Q: An exposed tryptophan sits in a loop of the target, a bacterial DUF1801 domain-containing protein, and an 88-residue minibinder is modelled against it.

Target: MTTPCVFIRRCCDIAALASTLAPPPDEIADALNAFDAPVRNKLISLRALIYETAEETPQIGRISETLKWGQPSYAPAKPRIGSSIRLGTSNKAAGQCALFFICHTNLVDQFREIYAETLRFEGNRAIVINPAGALPREPLKHCIAMALSYHLNKQAGLS

Starting binder: QELGEVIPELISDNTLILRFGDDVVTLTWDLDSRTTTAVDKNGEELIIDADIFEDGIIKAEVFLPDEISLESTYDPKTRTVTARQKRQ

This is the structural model for those sequences.
Amino acid sequence: MTTPCVFIRRCCDIAALASTLAPPPDEIADALNAFDAPVRNKLISLRALIYETAEETPQIGRISETLKWGQPSYAPAKPRIGSSIRLGTSNKAAGQCALFFICHTNLVDQFREIYAETLRFEGNRAIVINPAGALPREPLKHCIAMALSYHLNKQAGLS
Amino acid sequence: QELGEVIPELISDNTLILRFGDDVVTLTWDLDSRTTTAVDKNGEELIIDADIFEDGIIKAEVFLPDEISLESTYDPKTRTVTARQKRQ
């Protein structure tokens, strides 16, 4: 009874390993599709990294994905967990992707202190990403986790 | 559910007051640092999501207790302000 699954494990293993995000809601998909392919593909990768980070950090919980001011916006679904992240493009550096953080949290200043040599920043609200390059995944996941846990960390005295 | 009216008042080139019921929120922004802050009537800092767009338009959402927020848009070219309450 259990033997057939074992013998076809390559198909089952591939299907189990093919775990992927659900497609975004239509309005988010439309906003992403408005970008040229290099930017669009990188923003999709950043979106996936946000969800991956939340999945690895159980206290964040479900992510609310909404369109805010024409930009995909990500925040913990429950209140008082963390702050929002918006995805878009840099105002100052044409063709660059951006993760926008809430200004008054001082998160970007903290990120700059930690990752001055690894990440690029714009003012006090954005991490800037070249769509042509590889994502610096671990620094980005750390920054994303700090934002999505912002209120929890503040309660614990960590931010 | 119907939300109450928000009455915006531009105090200066960098300060906007949002009045709703007996409450007030004060928004202040600095174009050089690209920061925006919000305080309640007691001067206590509120959670805010804000952006200054390349056309100079400033958009903000200020989060209040009871799962309500105030959303505002300011266009400095026309000096036009809009604001409304939102239920989260």

How do the two meet?

A: Binder strands lie against that tryptophan, W69, with acidic side chains facing the target's K68, R86 and R125. All structures and effects here are computed predictions, untested by experiment. Each variant is built on and compared with the template, the best design so far. Replacements are always in the binder.

Q: What about R34->K with D49->P? R34 sits near the like-charged target R125. D49, in a strand, forms salt bridges with target K68 and R86, hydrogen-bonds to S84 and touches W69 and I102.

A: The pair is predicted to be very damaging, leaving no reliable pose. Proline removes the charge and suits strands poorly, though R34->K may contribute.

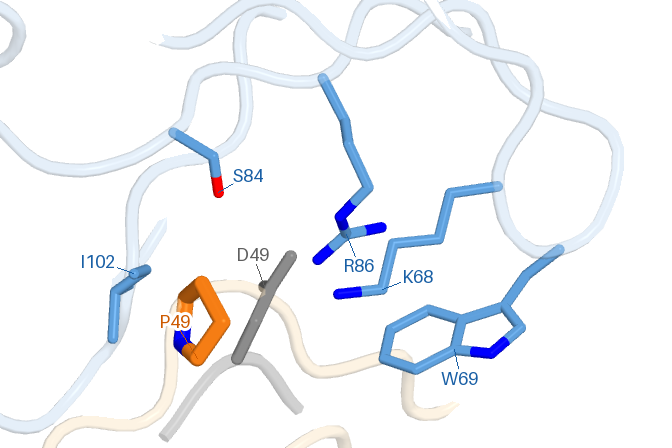
D49->P near target K68, W69, S84, R86 and I102, with the old side chain gray, the new one orange and target residues blue. Only one of the repeated predictions is pictured each time, with dashes for its possible hydrogen bonds; the text counts only contacts that most of the models share.

Q: And I11->V, T15->V and K59->Y? Only K59 has a steady contact, lying against target W69.

A: Predicted binding is sharply reduced, and the binder has no dependable placement. Lysine's slender chain may fit against the tryptophan better than a ring does.

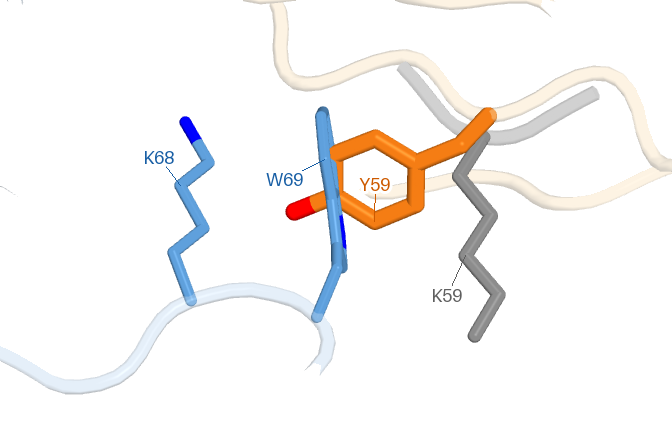
K59->Y beside target K68 and W69.

Q: Take L46->E, D49->W and E71->L. L46 grazes target H104, E71 grazes W69, and D49 pairs with K68 and R86.

A: This variant is predicted to bind far worse, with no convincing complex. Tryptophan at 49 probably puts uncharged bulk where the basic residues favor a small acid.

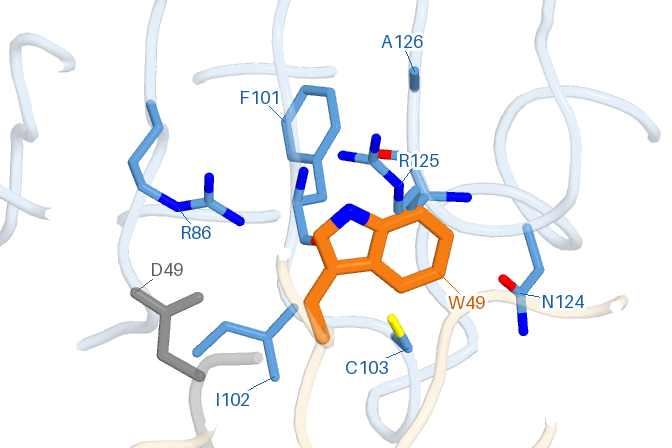
D49->W near target R86, I102, C103 and R125.

Q: How about T35->S, E54->N and K59->I? T35 brushes target C103 and N124, loop residue E54 rests on N91, and K59 on W69.

A: They are predicted to diminish binding greatly, and the pose becomes uncertain. Branched isoleucine may match W69 poorly, but the effects cannot be separated.

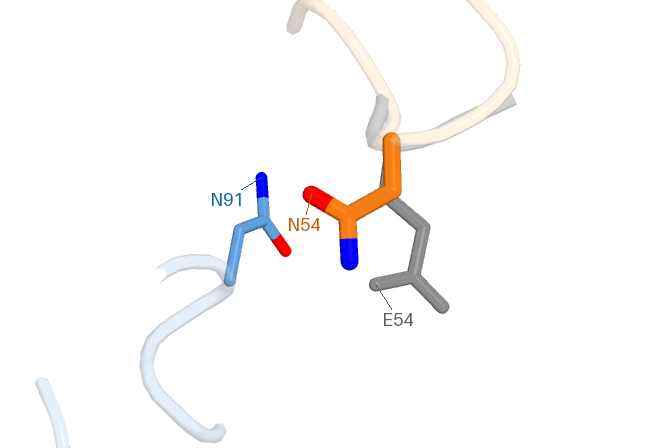
E54->N beside target N91.

Q: What of I52->Y, E61->K and E67->Q? I52 and E67 lightly touch target N91 and P79, respectively, while E61 forms a salt bridge with K68.

A: Predicted binding is much reduced, without a trustworthy pose. Charge reversal at 61 plausibly turns attraction to target K68 into repulsion.

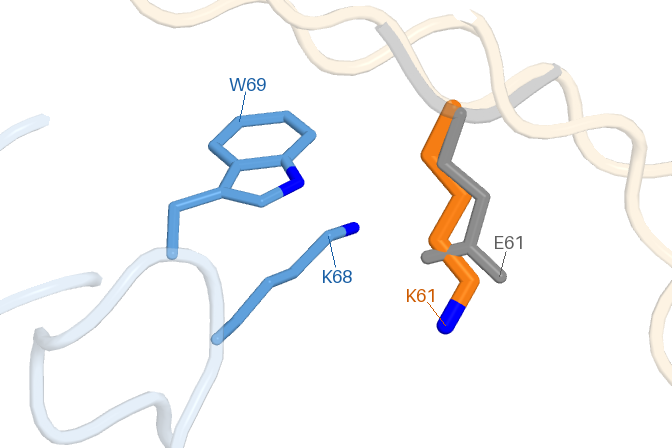
E61->K beside target K68 and W69.

Q: And D49->T with F53->W? D49 bridges target K68 and R86, and F53 leans on W69.

A: The combination is predicted to be severely damaging, and no clear arrangement emerges. Threonine can hydrogen-bond but presumably cannot substitute for the charge. The larger ring at 53 could also interfere.

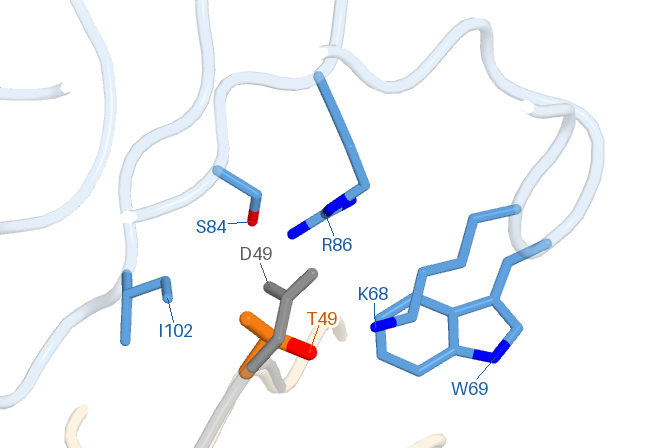
D49->T among target K68, W69, S84, R86 and I102.

Q: What about E5->P, T36->V and E54->D? Loop residue E5 has no steady contact, T36 skims target C103 and H104, and E54 rests on N91.

A: These are predicted to boost binding greatly, and the variant becomes the template. None of the new residues steadily touches the target, but the pose shifts. Binder I47 reaches target P79, while binder D51 gains I102 and a hydrogen bond to C103's backbone. Binder D49 loses W69 and R86, and I48 loosens from H104. The benefit may be indirect, perhaps through proline stiffening its loop, but no replacement can be credited alone.

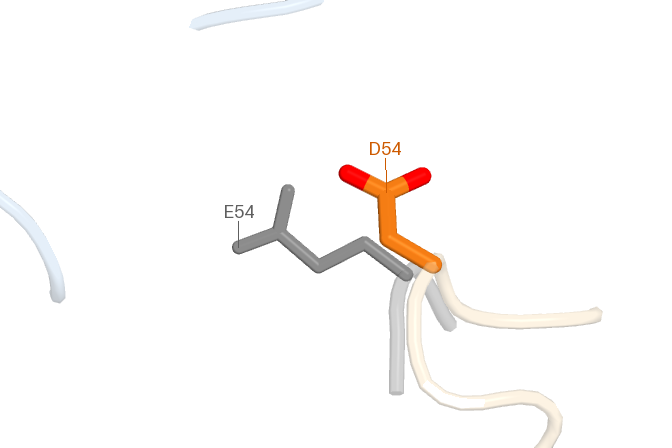
E54->D, with no target residue close enough to be drawn.

Q: Now take D23->E and K59->Y. D23 has no regular target contact, and K59 still lies on target W69.

A: The variant is predicted to bind much worse and cannot be placed reliably. Since the replacement at 23 is conservative and makes no known contact to lose, the tyrosine is the likelier cause.

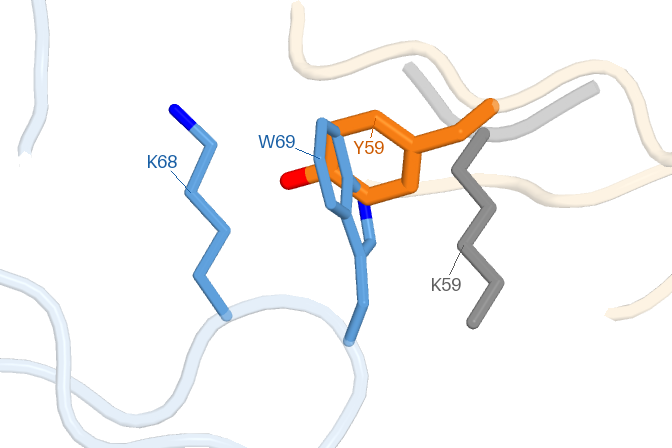
K59->Y next to target K68 and W69.

Q: What if K59->Y comes with A60->S? K59 touches target W69, and A60's backbone hydrogen-bonds to it.

A: Predicted binding is again heavily reduced, with the pose unresolved. Altering neighboring strand residues may disturb both the packing and the backbone bond.

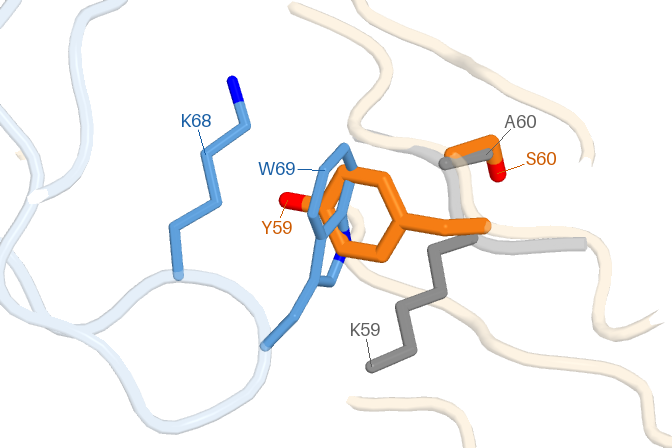
K59->Y and A60->S near target K68 and W69.

Q: And F53->M, E61->P and R84->E? F53 now lies against target R125, E61 pairs with K68, and R84 hydrogen-bonds to L67's backbone.

A: Together they are predicted to be highly damaging, giving no credible pose. Each could cost something: methionine lacks a flat ring to set against arginine, proline has no charge, and glutamate cannot donate arginine's hydrogen bond.

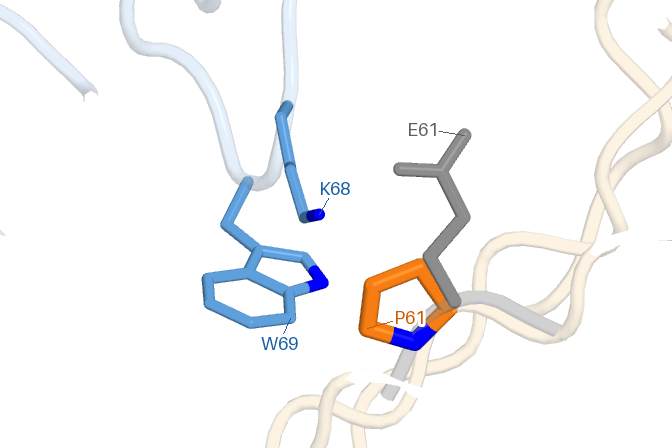
E61->P beside target K68 and W69.

Q: How about K59->Y with E71->Y? Both original residues touch target W69, and E71 also hydrogen-bonds to its backbone.

A: This is predicted to diminish binding drastically, leaving the placement in doubt. Added rings may crowd the tryptophan, though K59->Y fares as poorly in other company.

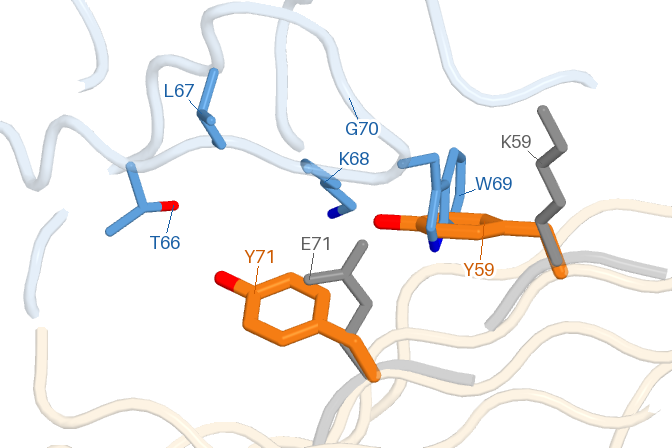
E71->Y and K59->Y along target T66 to G70, including W69.

Q: What about E71->Q, T73->E and R87->E? E71 holds target W69, while T73 just reaches W69 and R87 just reaches T66.

A: They are predicted to be tolerated, with little change, so the template stays. Q71 still packs against target W69 without the hydrogen bond, and the new glutamates remain peripheral. Binder F53 gains W69, whereas A60 loses its bond to it, E61 packs less on K68, and D51 leaves I102. Glutamine's similar shape may be enough at 71.

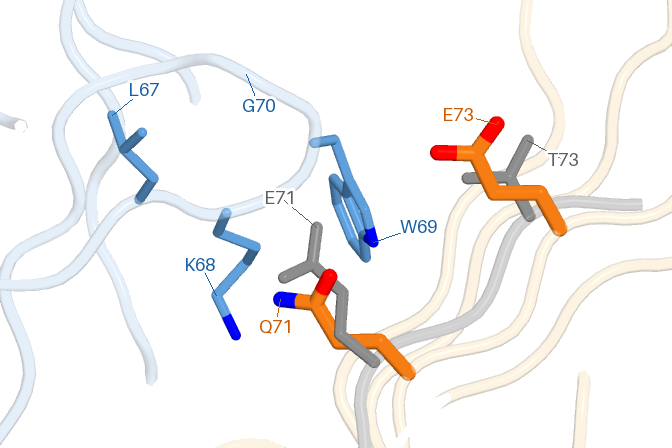
E71->Q and T73->E near target L67, K68, W69 and G70.

Q: And I48->V, D51->Q and A60->N? I48 grazes target H104, and A60 bonds to W69. D51 forms salt bridges with target R86 and R125 and contacts I102 and C103.

A: Predicted binding is greatly reduced. In a shifted pose, V48 forms a backbone bond with target C103, and N60 hardly reaches W69. Q51 touches W69 and hydrogen-bonds to both arginines, but neutral bonds probably compensate poorly for salt bridges.

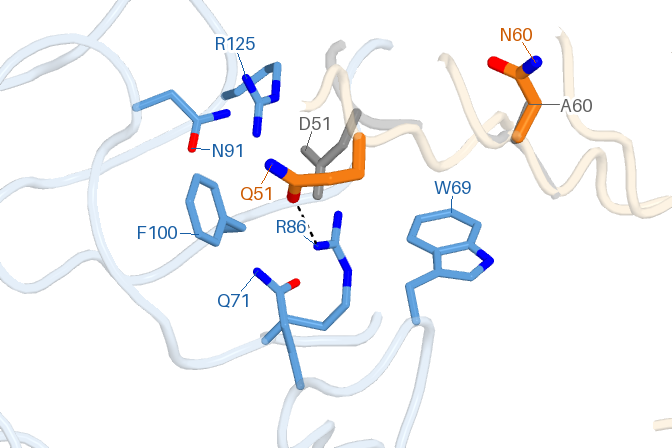
D51->Q and A60->N near target W69, R86 and R125.

Q: What of F53->L, K59->L and Q88->N? F53 rests on target R125 and K59 on W69, while Q88 hydrogen-bonds to S64.

A: This variant is predicted to bind far worse. L59 still touches target W69, but L53 nearly leaves R125 and the shorter N88 loses S64. Binder D51 releases I102 and C103, although D54 gains a salt bridge with target K92. Scattered losses may add up, and merely touching W69 seems insufficient.

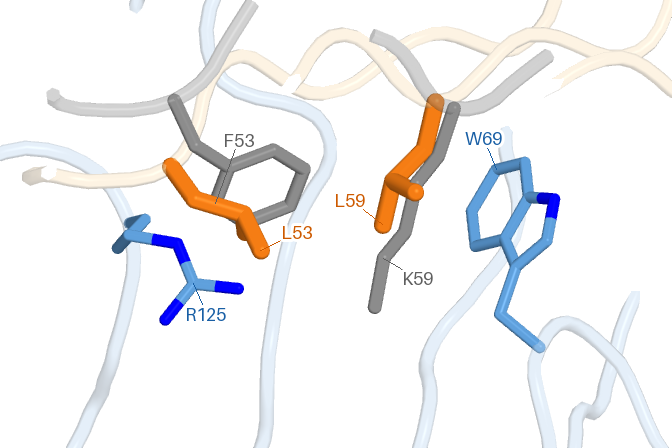
K59->L and F53->L with target W69 and R125.

Q: Take I48->M, A60->S and E71->F. I48 brushes target H104, while A60 and E71 hydrogen-bond with W69.

A: Predicted binding is reduced, plainly though less drastically. The pose moves, and M48 bonds to target C103 backbone to backbone. S60 only skims W69, and F71 has no steady contact. A weakened hold on the tryptophan may outweigh new contacts with target N91 and K92.

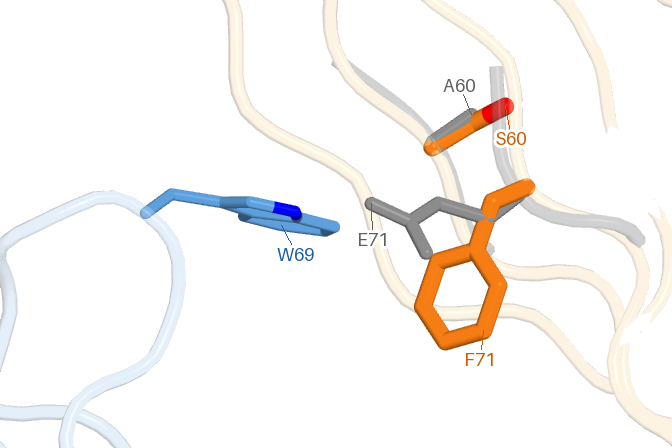
E71->F and A60->S beside target W69.

Q: And D49->S, F63->M and T73->I? D49 contacts target K68, S84 and I102, F63 lies on P79, and T73 grazes W69.

A: The set is predicted to be very damaging, with no settled pose. Serine, like every replacement tried at 49, lacks the charge to pair with K68. Losing a ring against the proline may also matter.

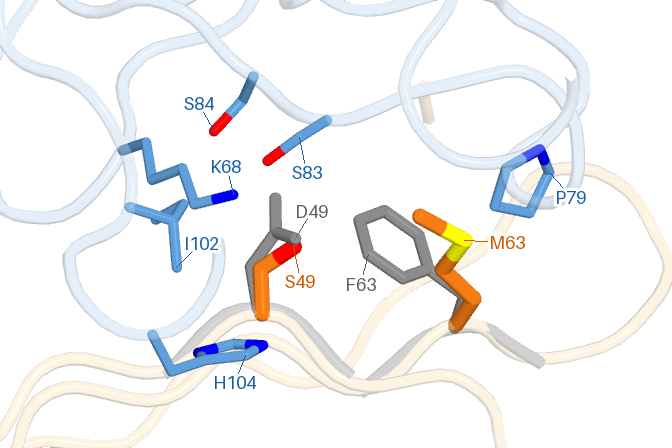
D49->S and F63->M near target K68, P79, S84 and I102.

Q: What about A50->W with Q88->H? A50's backbone hydrogen-bonds to target H104, and Q88, at the chain's end, bonds to S64.

A: The pair is predicted to be advantageous, a clear gain, and is carried forward. W50 packs against target H104. H88 keeps the S64 bond, packs there too, and adds a backbone bond to target R62. Binder E67 gains A77, while D51 loses its links to R86, I102 and C103's backbone. The rings probably add useful contact surface, though their shares are unknown.

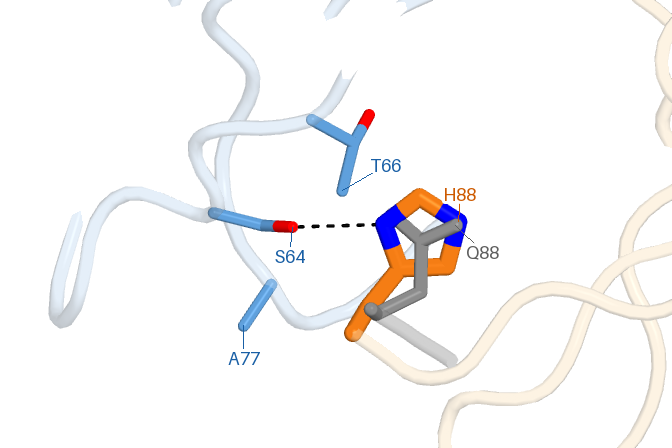
Q88->H near target S64, T66 and A77.

Q: Which design is best overall?

A: That last variant, combining E5->P, T36->V, A50->W, E54->D and Q88->H. It has a confidently modelled interface and is predicted to bind far better than the start.

Final binder: QELGPVIPELISDNTLILRFGDDVVTLTWDLDSRTVTAVDKNGEELIIDWDIFDDGIIKAEVFLPDEISLESTYDPKTRTVTARQKRH

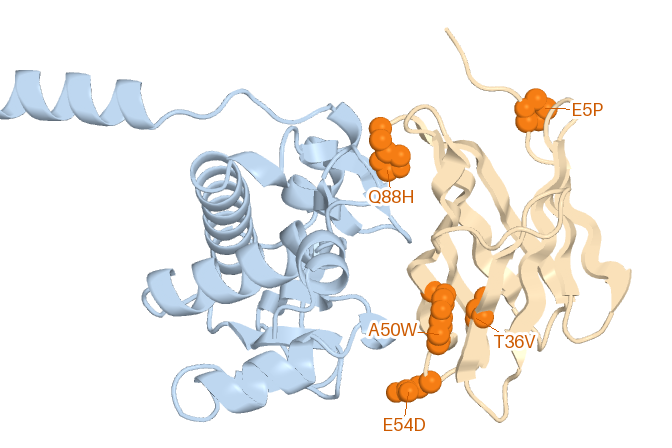
The final complex, with the target pale blue, the binder pale orange and side chains that differ from the start as orange spheres.

Q: What does this target want from a binder?

A: The predictions favor acids at binder positions 49 and 61, facing target K68, and at 51, facing R125. Around target W69 they favor lysine at 59, alanine at 60, and glutamate or glutamine at 71. Rings appear to suit 50 against target H104, 63 against P79 and 88 against S64, while binder R84 and K86 hydrogen-bond to the backbone of target L67. The trio P5, V36 and D54 is favored too, for reasons the contacts leave unclear.

The predictions disfavor neutralizing or reversing the acids at 49, 51 and 61, putting proline in contacting strands, replacing F53, and setting aromatic or branched hydrophobic side chains at 59 or 71. Because replacements always come in groups, each single-position preference remains an inference.